Our target is a bacterial L-rhamnose mutarotase: MERVASIMYLYPGNKEEYKKRHDELWPEMKEALKAHGAANYSIFLDEKTDTLFAYVEVEDKAIYDKIAETEICQKWWKYMAPIMKSNPNNSPVAVDLKEVFYLA

Our starting nanobody, numbered sequentially along its chain: EVQLVESGGGLVQPGGSLRLSCTTSTSLSSIIYMGWYRQAPGKQRELVASIIDTGITTYADSMKGRFTISRDNARNTVFLEMNNLTTEDTAVYYCNAMRMSASGSVDDYWGQGTQVTVSS

Predicted structure:
């Protein structure tokens, strides 16, 4: 399992909507995440800056990254793009974080 | 199996207004996303406006407050009110919808498009 962390950026005023959409995560999107080896997926919000911190454990990062090529992930991105900072292809703008400490 | 029927396109003078309608063959209660897109000759299809099931709307920057998207759940219809039209708004306008099935699959549907022509 690889540990992957990143930050993303929520548009102001959308914290409750962001939580609602994830509480109601599409079953097909959930299955796609599982099929690409994702587990223990948590997203945290810094409410002062509207910064989202994502953490996920993946079996293989290269396989996980292929989720971006699926139709369901692209539909999810299109759905989410209006409330968060997004690239032209609707993917969320994200910054990969480096792991600097781990305690098992 | 969701049918989307656009109407309201046509020829209009610069500065004029049009109201596009998109009627769905199913209740909007299962429609999680509705969008209006447009495509001018030689250009890529681009988002004009979208509205989701919670009522949040989004507009492309170039619409600058000229366009308004809304939905009427009782009539299974989504509208695009277009004001202050210019020749750059000439395009085929497409209705798009995403529907969640009972099994949790999400399907993407497109209408056939309606022509909007802005010309003096």
């Amino acid at each position: 399992m690889e540990r992957v962390a990143s930050i993303m950026y929520l548009y102001p005023g959308n914290k409750e909507e962001y939580k609602k959409r994830h509480d109601e995560l599409w079953p097909e999107m959930k299955e796609a995440l599982k099929a690409h080896g994702a587990a223990n997926y948590s997203i945290f919000l810094d409410e002062k800056t509207d910064t989202l911190f994502a953490y996920v454990e993946v079996e293989d990062k290269a396989i996980y990254d292929k989720i971006a090529e699926t139709e369901i992930c692209q539909k999810w991105w299109k759905y989410m793009a209006p409330i968060m900072k997004s690239n032209p292809n609707n993917s969320p703008v994200a910054v990969d974080l480096k792991e600097v400490f781990y305690l098992a | 199996e969701v049918q989307l029927v656009e109407s309201g396109g046509g020829l209009v003078q610069p500065g004029g207004s049009l109201r596009l309608s998109c009627t769905t063959s199913t209740s909007l209660s299962s429609i999680i996303y509705m969008g209006w897109y447009r495509q001018a000759p030689g250009k890529q299809r681009e988002l004009v406006a979208s509205i989701i099931d919670t009522g949040i709307t989004t507009y492309a920057d170039s619409m600058k407050g000229r366009f308004t998207i809304s939905r009427d759940n009782a009539r299974n219809t989504v509208f695009l009110e277009m004001n202050n039209l210019t020749t750059e708004d000439t395009a085929v306008y497409y209705c798009n919808a995403m529907r969640m099935s009972a099994s949790g699959s999400v399907d993407d549907y497109w209408g056939q498009g309606t022509q909007v022509t802005v010309s003096s």

Every structure and effect here is computed, and none is measured in an experiment.

We begin with two replacements in the binder's CDR3, M100→L and S105→Q. If I had to sum up the prediction in a word, it'd be better. Leucine keeps methionine's contact with the target's W26, while glutamine rests against the target's E28, which serine only grazed. That extra reach may help, though we can't divide the credit. This variant becomes the parent, the design we build on.

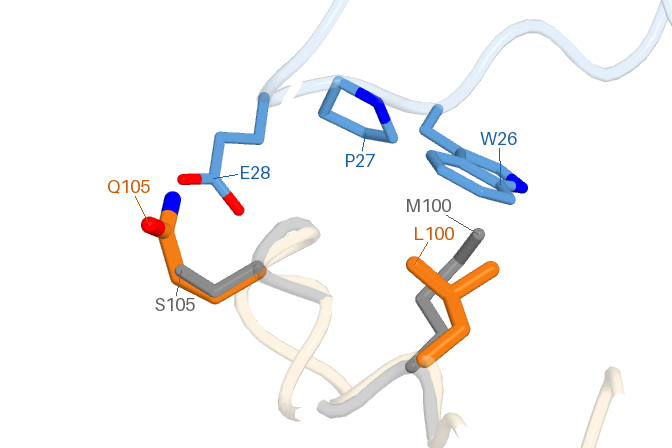
M100→L and S105→Q beside the target's W26, P27 and E28, with old side chains gray, new ones orange and target residues blue. Throughout, dashed lines are the polar contacts of just the one model drawn; the text goes by what most predictions agree on, which may be fewer bonds.

Now, when it comes to I56→L in CDR2 with G104→L in CDR3, predicted binding gets much worse. In the parent, I56 lies against the target's E17 and I83, and G104 makes a backbone-to-backbone hydrogen bond with the target's E28. The variant has no reliable placement. Perhaps the loop needs glycine's flexibility, but either replacement could be responsible, and we keep neither.

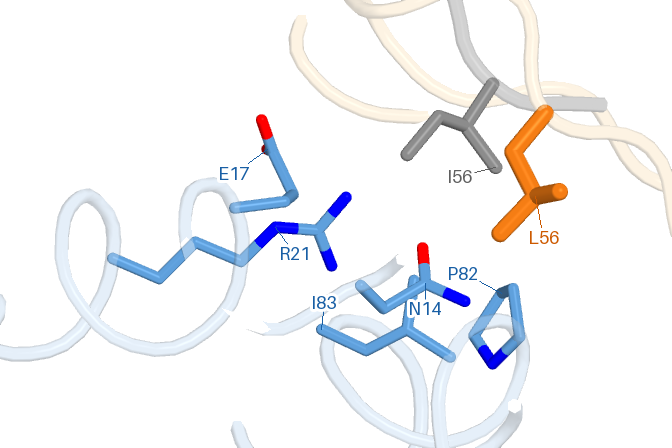
I56→L near the target's E17, R21, P82 and I83.

In silico, the affinity of the next variant, N96→W with D107→N, falls far below the parent's. Both positions are in CDR3: N96 hydrogen-bonds to the target's K78, while D107 only brushes the target's K75. No convincing complex emerges. I suspect the bulky tryptophan, which cannot accept lysine's hydrogen bond as asparagine does.

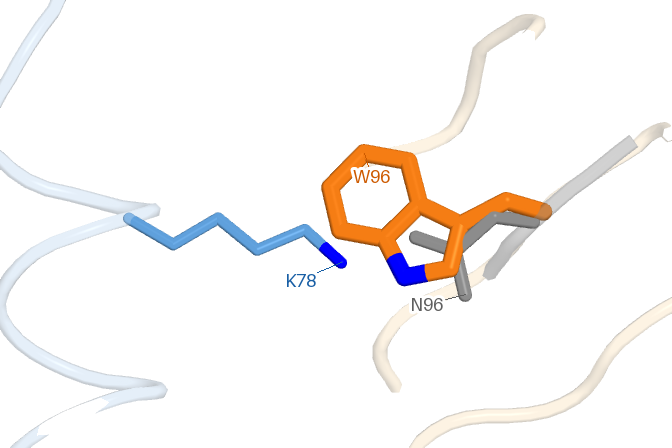
N96→W near the target's K78, with the variant overlaid on the parent's pose.

My verdict on the prediction for I52→R with N96→G is much worse. The binder's I52, in CDR2, sits against the target's R21 and Y79, so arginine would bring one positive charge up to another. Glycine, meanwhile, removes the side chain that bonds to the target's K78. Either could explain why the binder finds no dependable pose.

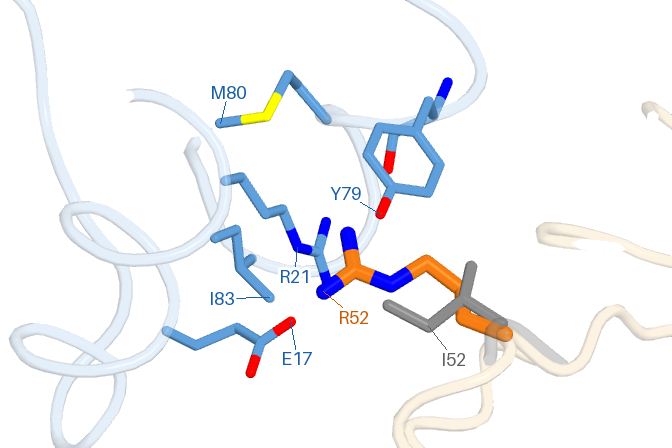
I52→R near the target's E17, R21 and Y79, overlaid on the parent's pose.

With N96→L alone, modelled binding gets much weaker. The binder shifts to a different pose, where the leucine touches the target's P12 and the bond to the target's K78 is gone. Leucine is roughly asparagine's size but has no polar group, so I infer that this hydrogen bond helps hold the parent in place.

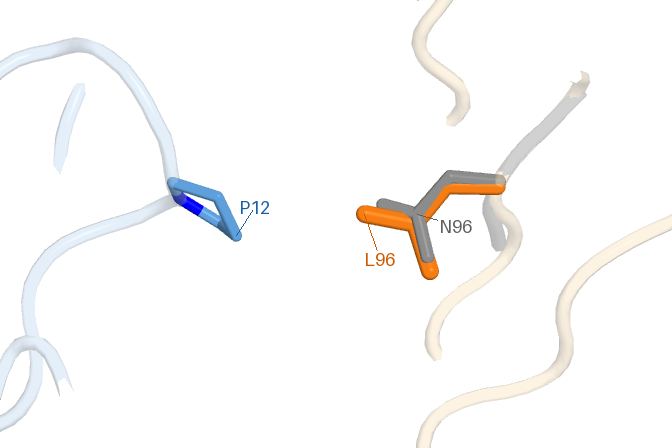
N96→L beside the target's P12, with the parent overlaid on the new pose.

For Y33→I in CDR1 with I52→L, computed affinity drops sharply. Isoleucine keeps tyrosine's contact with the target's K78 and adds Y79, but leucine trades the target's R21 and Y79 for P82. Nearby, the binder's T54 loses its hydrogen bond to the target's E17, and the binder's I56 loses touch with that same glutamate. CDR2 seems to be unseated, so the parent stays.

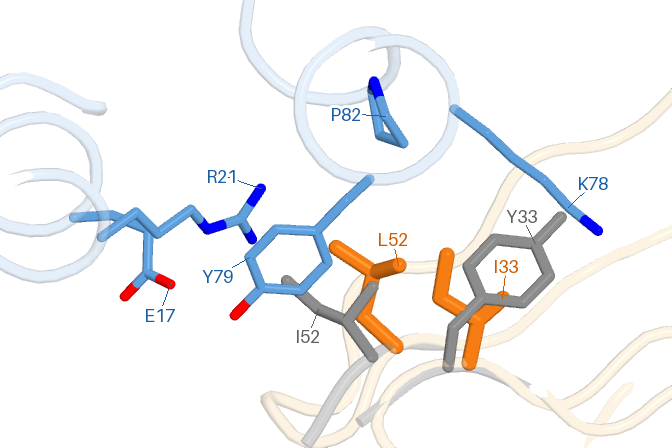
Y33→I and I52→L among the target's E17, R21, K78, Y79 and P82.

Take I56→T with D108→L, and the forecast is much worse. Threonine offers less hydrophobic surface where isoleucine meets the target's E17 and I83. Leucine removes a CDR3 negative charge near the target's K75 and K78. D108 forms a salt bridge with that K78 in the starting design, though only fleeting contacts in this parent. With no trustworthy pose, we can't separate the effects.

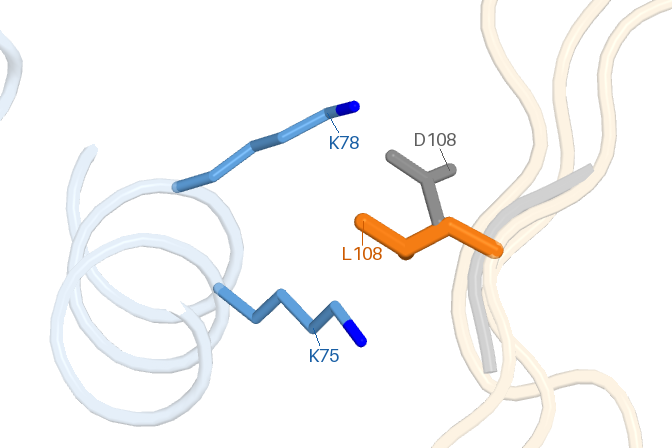
D108→L near the target's K75 and K78, overlaid on the parent's pose.

When we turn to I52→V with I56→E, predicted binding again gets much worse, and the binder's placement is uncertain. Valine shortens the side chain facing the target's R21 and Y79. Glutamate would put a negative charge beside the target's acidic E17 and hydrophobic I83, which looks like the greater problem.

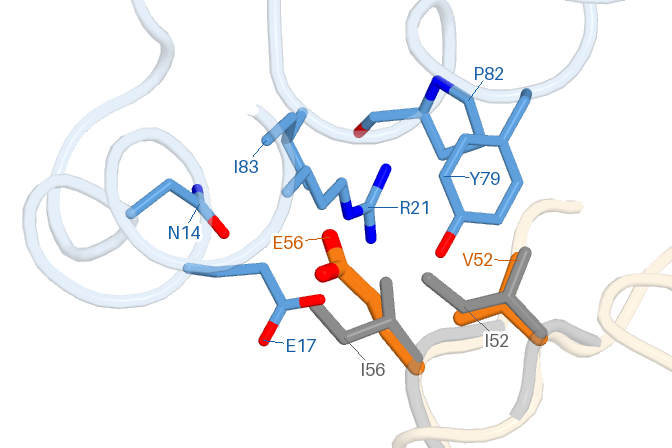
I52→V and I56→E near the target's E17, R21, Y79 and I83, overlaid on the parent's pose.

In silico, the affinity of the I32→V variant improves over the parent's. Isoleucine at this CDR1 position touches the target's W26; valine keeps that contact and also meets the target's Y79. Being one carbon smaller, it may let the loop settle closer to both aromatic rings. We carry V32 forward in the new parent.

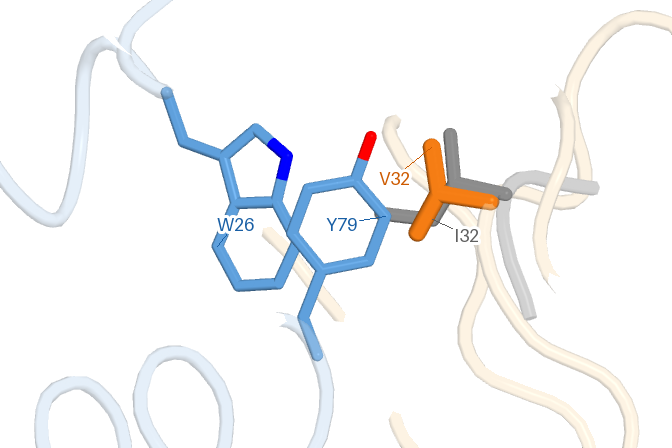
I32→V beside the target's W26 and Y79.

To sum up Y33→F with L100→F, the prediction is much worse. Each phenylalanine keeps its predecessor's partner on the target, K78 and W26 respectively. What disappears is the backbone hydrogen bond from the binder's G104 to the target's E28. A larger ring at 100 might displace CDR3, although the missing tyrosine hydroxyl could matter too.

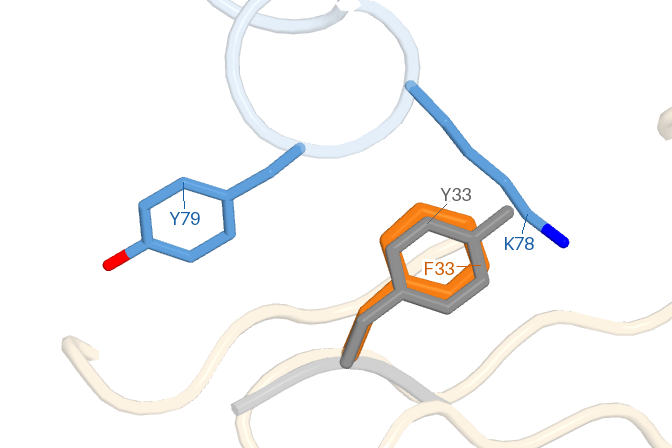
Y33→F beside the target's K78 and Y79.

As for I52→L with D107→T, expected binding weakens greatly. Threonine, like aspartate, scarcely reaches the target's K75. Leucine keeps the target's Y79 but exchanges R21 for P82. The binder also loses T54's hydrogen bond to the target's E17 and Q105's contact with the target's E28. Both variants with L52 lose that T54 bond, suggesting that leucine's shape fits poorly here.

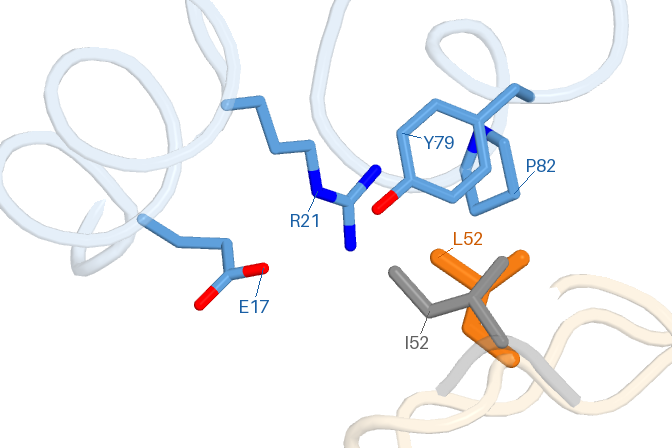
I52→L among the target's E17, R21, Y79 and P82.

The computed affinity for I56→K with V106→W declines steeply, with no credible pose. In the parent's CDR3, V106 nestles against the target's W26, I72 and K75, with backbone hydrogen bonds to the target's E28 and K75. Tryptophan is probably too large for that niche. Lysine could complement the target's E17, but may suit neighboring I83 less well than isoleucine does.

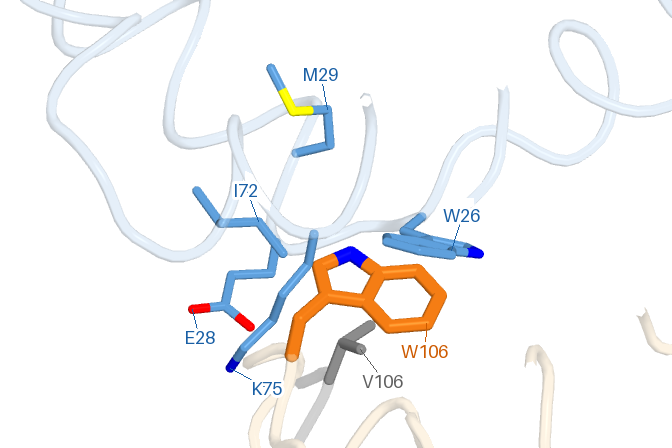
V106→W near the target's W26, E28, I72 and K75, overlaid on the parent's pose.

If I had to sum up L100→E, I'd say it's predicted to be much worse. Leucine covers the target's W26, and with this single replacement the binder no longer finds a settled position. The likely reason is the cost of burying a charge against an aromatic ring, where both methionine and leucine sit comfortably.

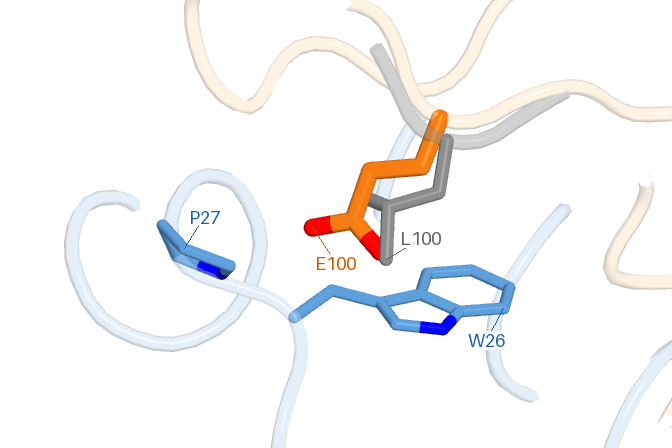
L100→E near the target's W26 and P27, overlaid on the parent's pose.

Now, with V32→S and M98→Q, modelled binding gets far weaker. The binder's V32 contacts the target's W26 and Y79, while M98, in CDR3, lies along the target's K75, K78 and Y79. Both replacements bring polar groups to a surface of aromatic rings and lysine carbon chains, which may be why no reliable complex forms.

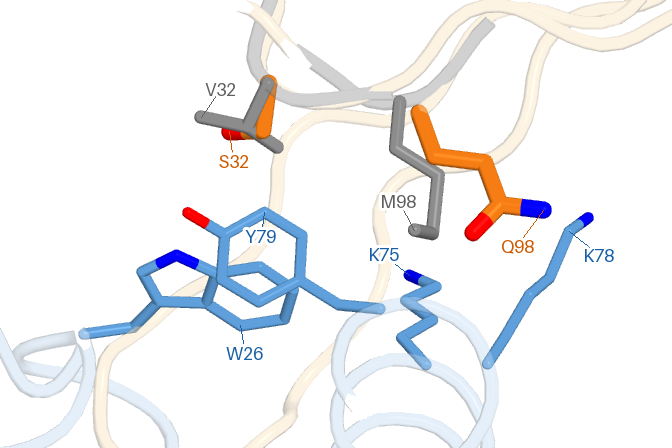
V32→S and M98→Q near the target's W26, K75, K78 and Y79, overlaid on the parent's pose.

In silico, N96→A with L100→F leaves affinity far below the parent's. The pose changes: alanine has no lasting contact where asparagine bonded to the target's K78, and position 100 leaves the target's W26 for K85 and V93. The pose also changed with N96→L, so the lost hydrogen bond is a plausible cause, though phenylalanine may contribute.

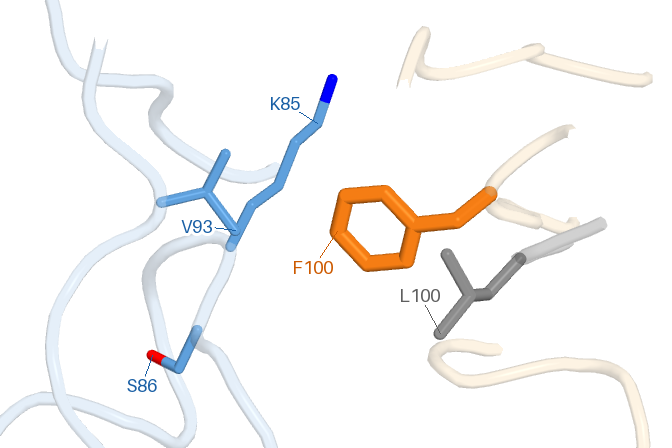
L100→F near the target's K85, S86 and V93, with the parent overlaid on the new pose.

In a word, the prediction for I52→T with T58→R, both in CDR2, is better. Threonine keeps isoleucine's contacts with the target's R21 and Y79 and adds a hydrogen bond to that arginine, as does the binder's neighboring T54. R58 still lies against the target's P82 and also hydrogen-bonds to the target's N90. The gain plausibly comes from adding polar bonds while preserving the packing, though neither replacement is tested alone. This is our new parent.

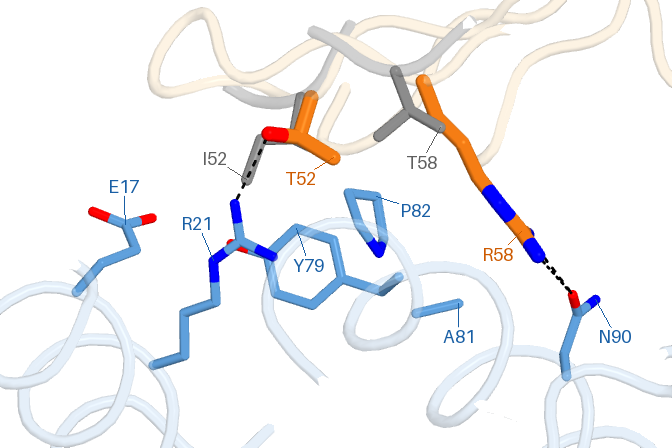
I52→T and T58→R among the target's R21, Y79, P82 and N90.

When it comes to T52→E with N96→W, predicted binding gets much worse, and no pose is convincing. Glutamate might pair with the target's R21, but it is longer than threonine and would also approach the target's E17. Tryptophan again removes the asparagine that bonds to the target's K78, so this step says little about glutamate by itself.

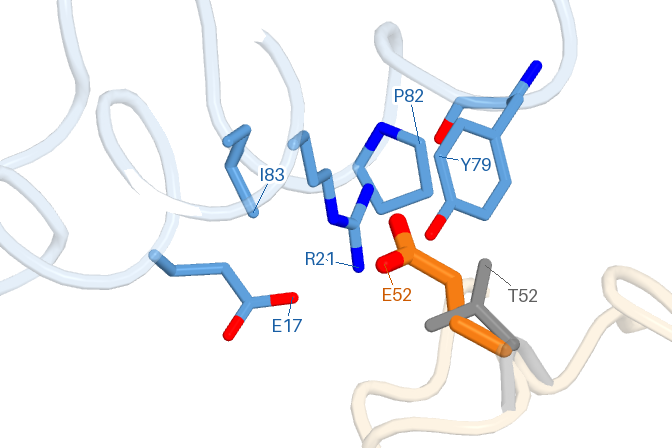
T52→E near the target's E17, R21 and Y79, overlaid on the parent's pose.

For Y33→Q with D53→G, computed affinity declines greatly. Glutamine swaps tyrosine's packing against the target's K78 for a hydrogen bond to its backbone, and touches the target's Y79. But glycine, in CDR2, gives up aspartate's hydrogen bond and contact with that Y79, and the binder's T52 loses its hold on the target's R21 and Y79. One new bond apparently cannot repay those losses, and the parent stands.

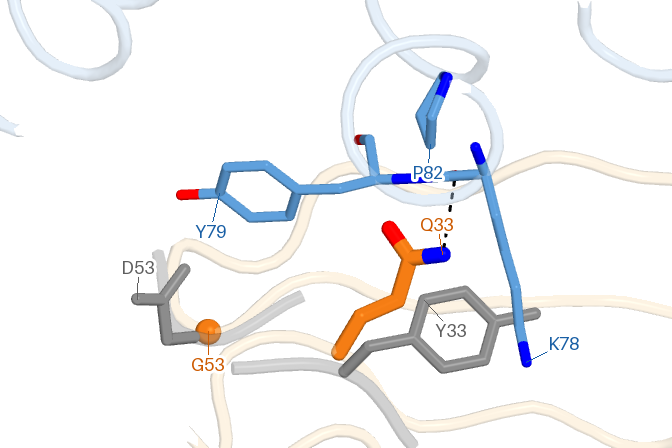
Y33→Q and D53→G near the target's K78, Y79 and P82.

Our best design therefore carries I32→V, I52→T, T58→R, M100→L and S105→Q, and is predicted to bind far better than the start, with a confidently modelled interface.

Here is its sequence: EVQLVESGGGLVQPGGSLRLSCTTSTSLSSIVYMGWYRQAPGKQRELVASITDTGITRYADSMKGRFTISRDNARNTVFLEMNNLTTEDTAVYYCNAMRLSASGQVDDYWGQGTQVTVSS

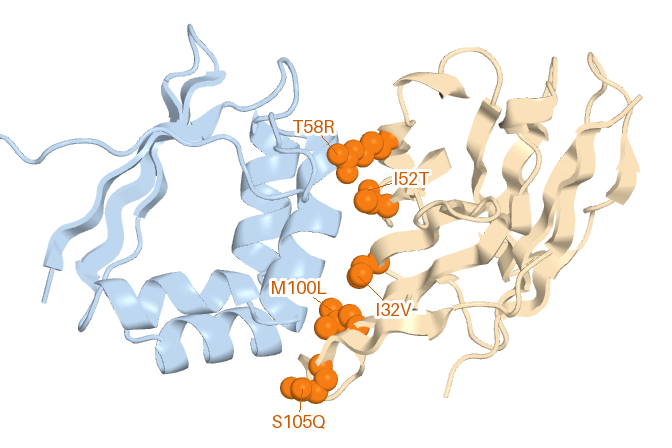
The final complex, with the target pale blue, the binder pale orange and the replaced side chains as orange spheres.

So what does this target want? The predictions favor modestly sized hydrophobic side chains around its W26, supplied by the binder's V32, L100 and V106. The target's K78 is best met by the binder's Y33, M98 and framework Y37, with a hydrogen bond from N96; every variant lacking that asparagine fares much worse. In CDR3, the binder's G104 and V106 make backbone bonds to the target's E28, with Q105 lying alongside.

In CDR2, the predictions favor small polar residues at 52 to 54, hydrogen-bonding to the target's E17, R21 and Y79. Beside them, they favor isoleucine at 56 against the target's I83, and arginine at 58 reaching the target's N90.

They argue most directly against a charge at binder position 100 or a hydrophobic substitute for N96. From paired replacements, and so less certainly, they also discourage leucine at 52, large rings at 100 or 106, polar residues at 32 or 98, and giving up Y33, D53, I56 or G104.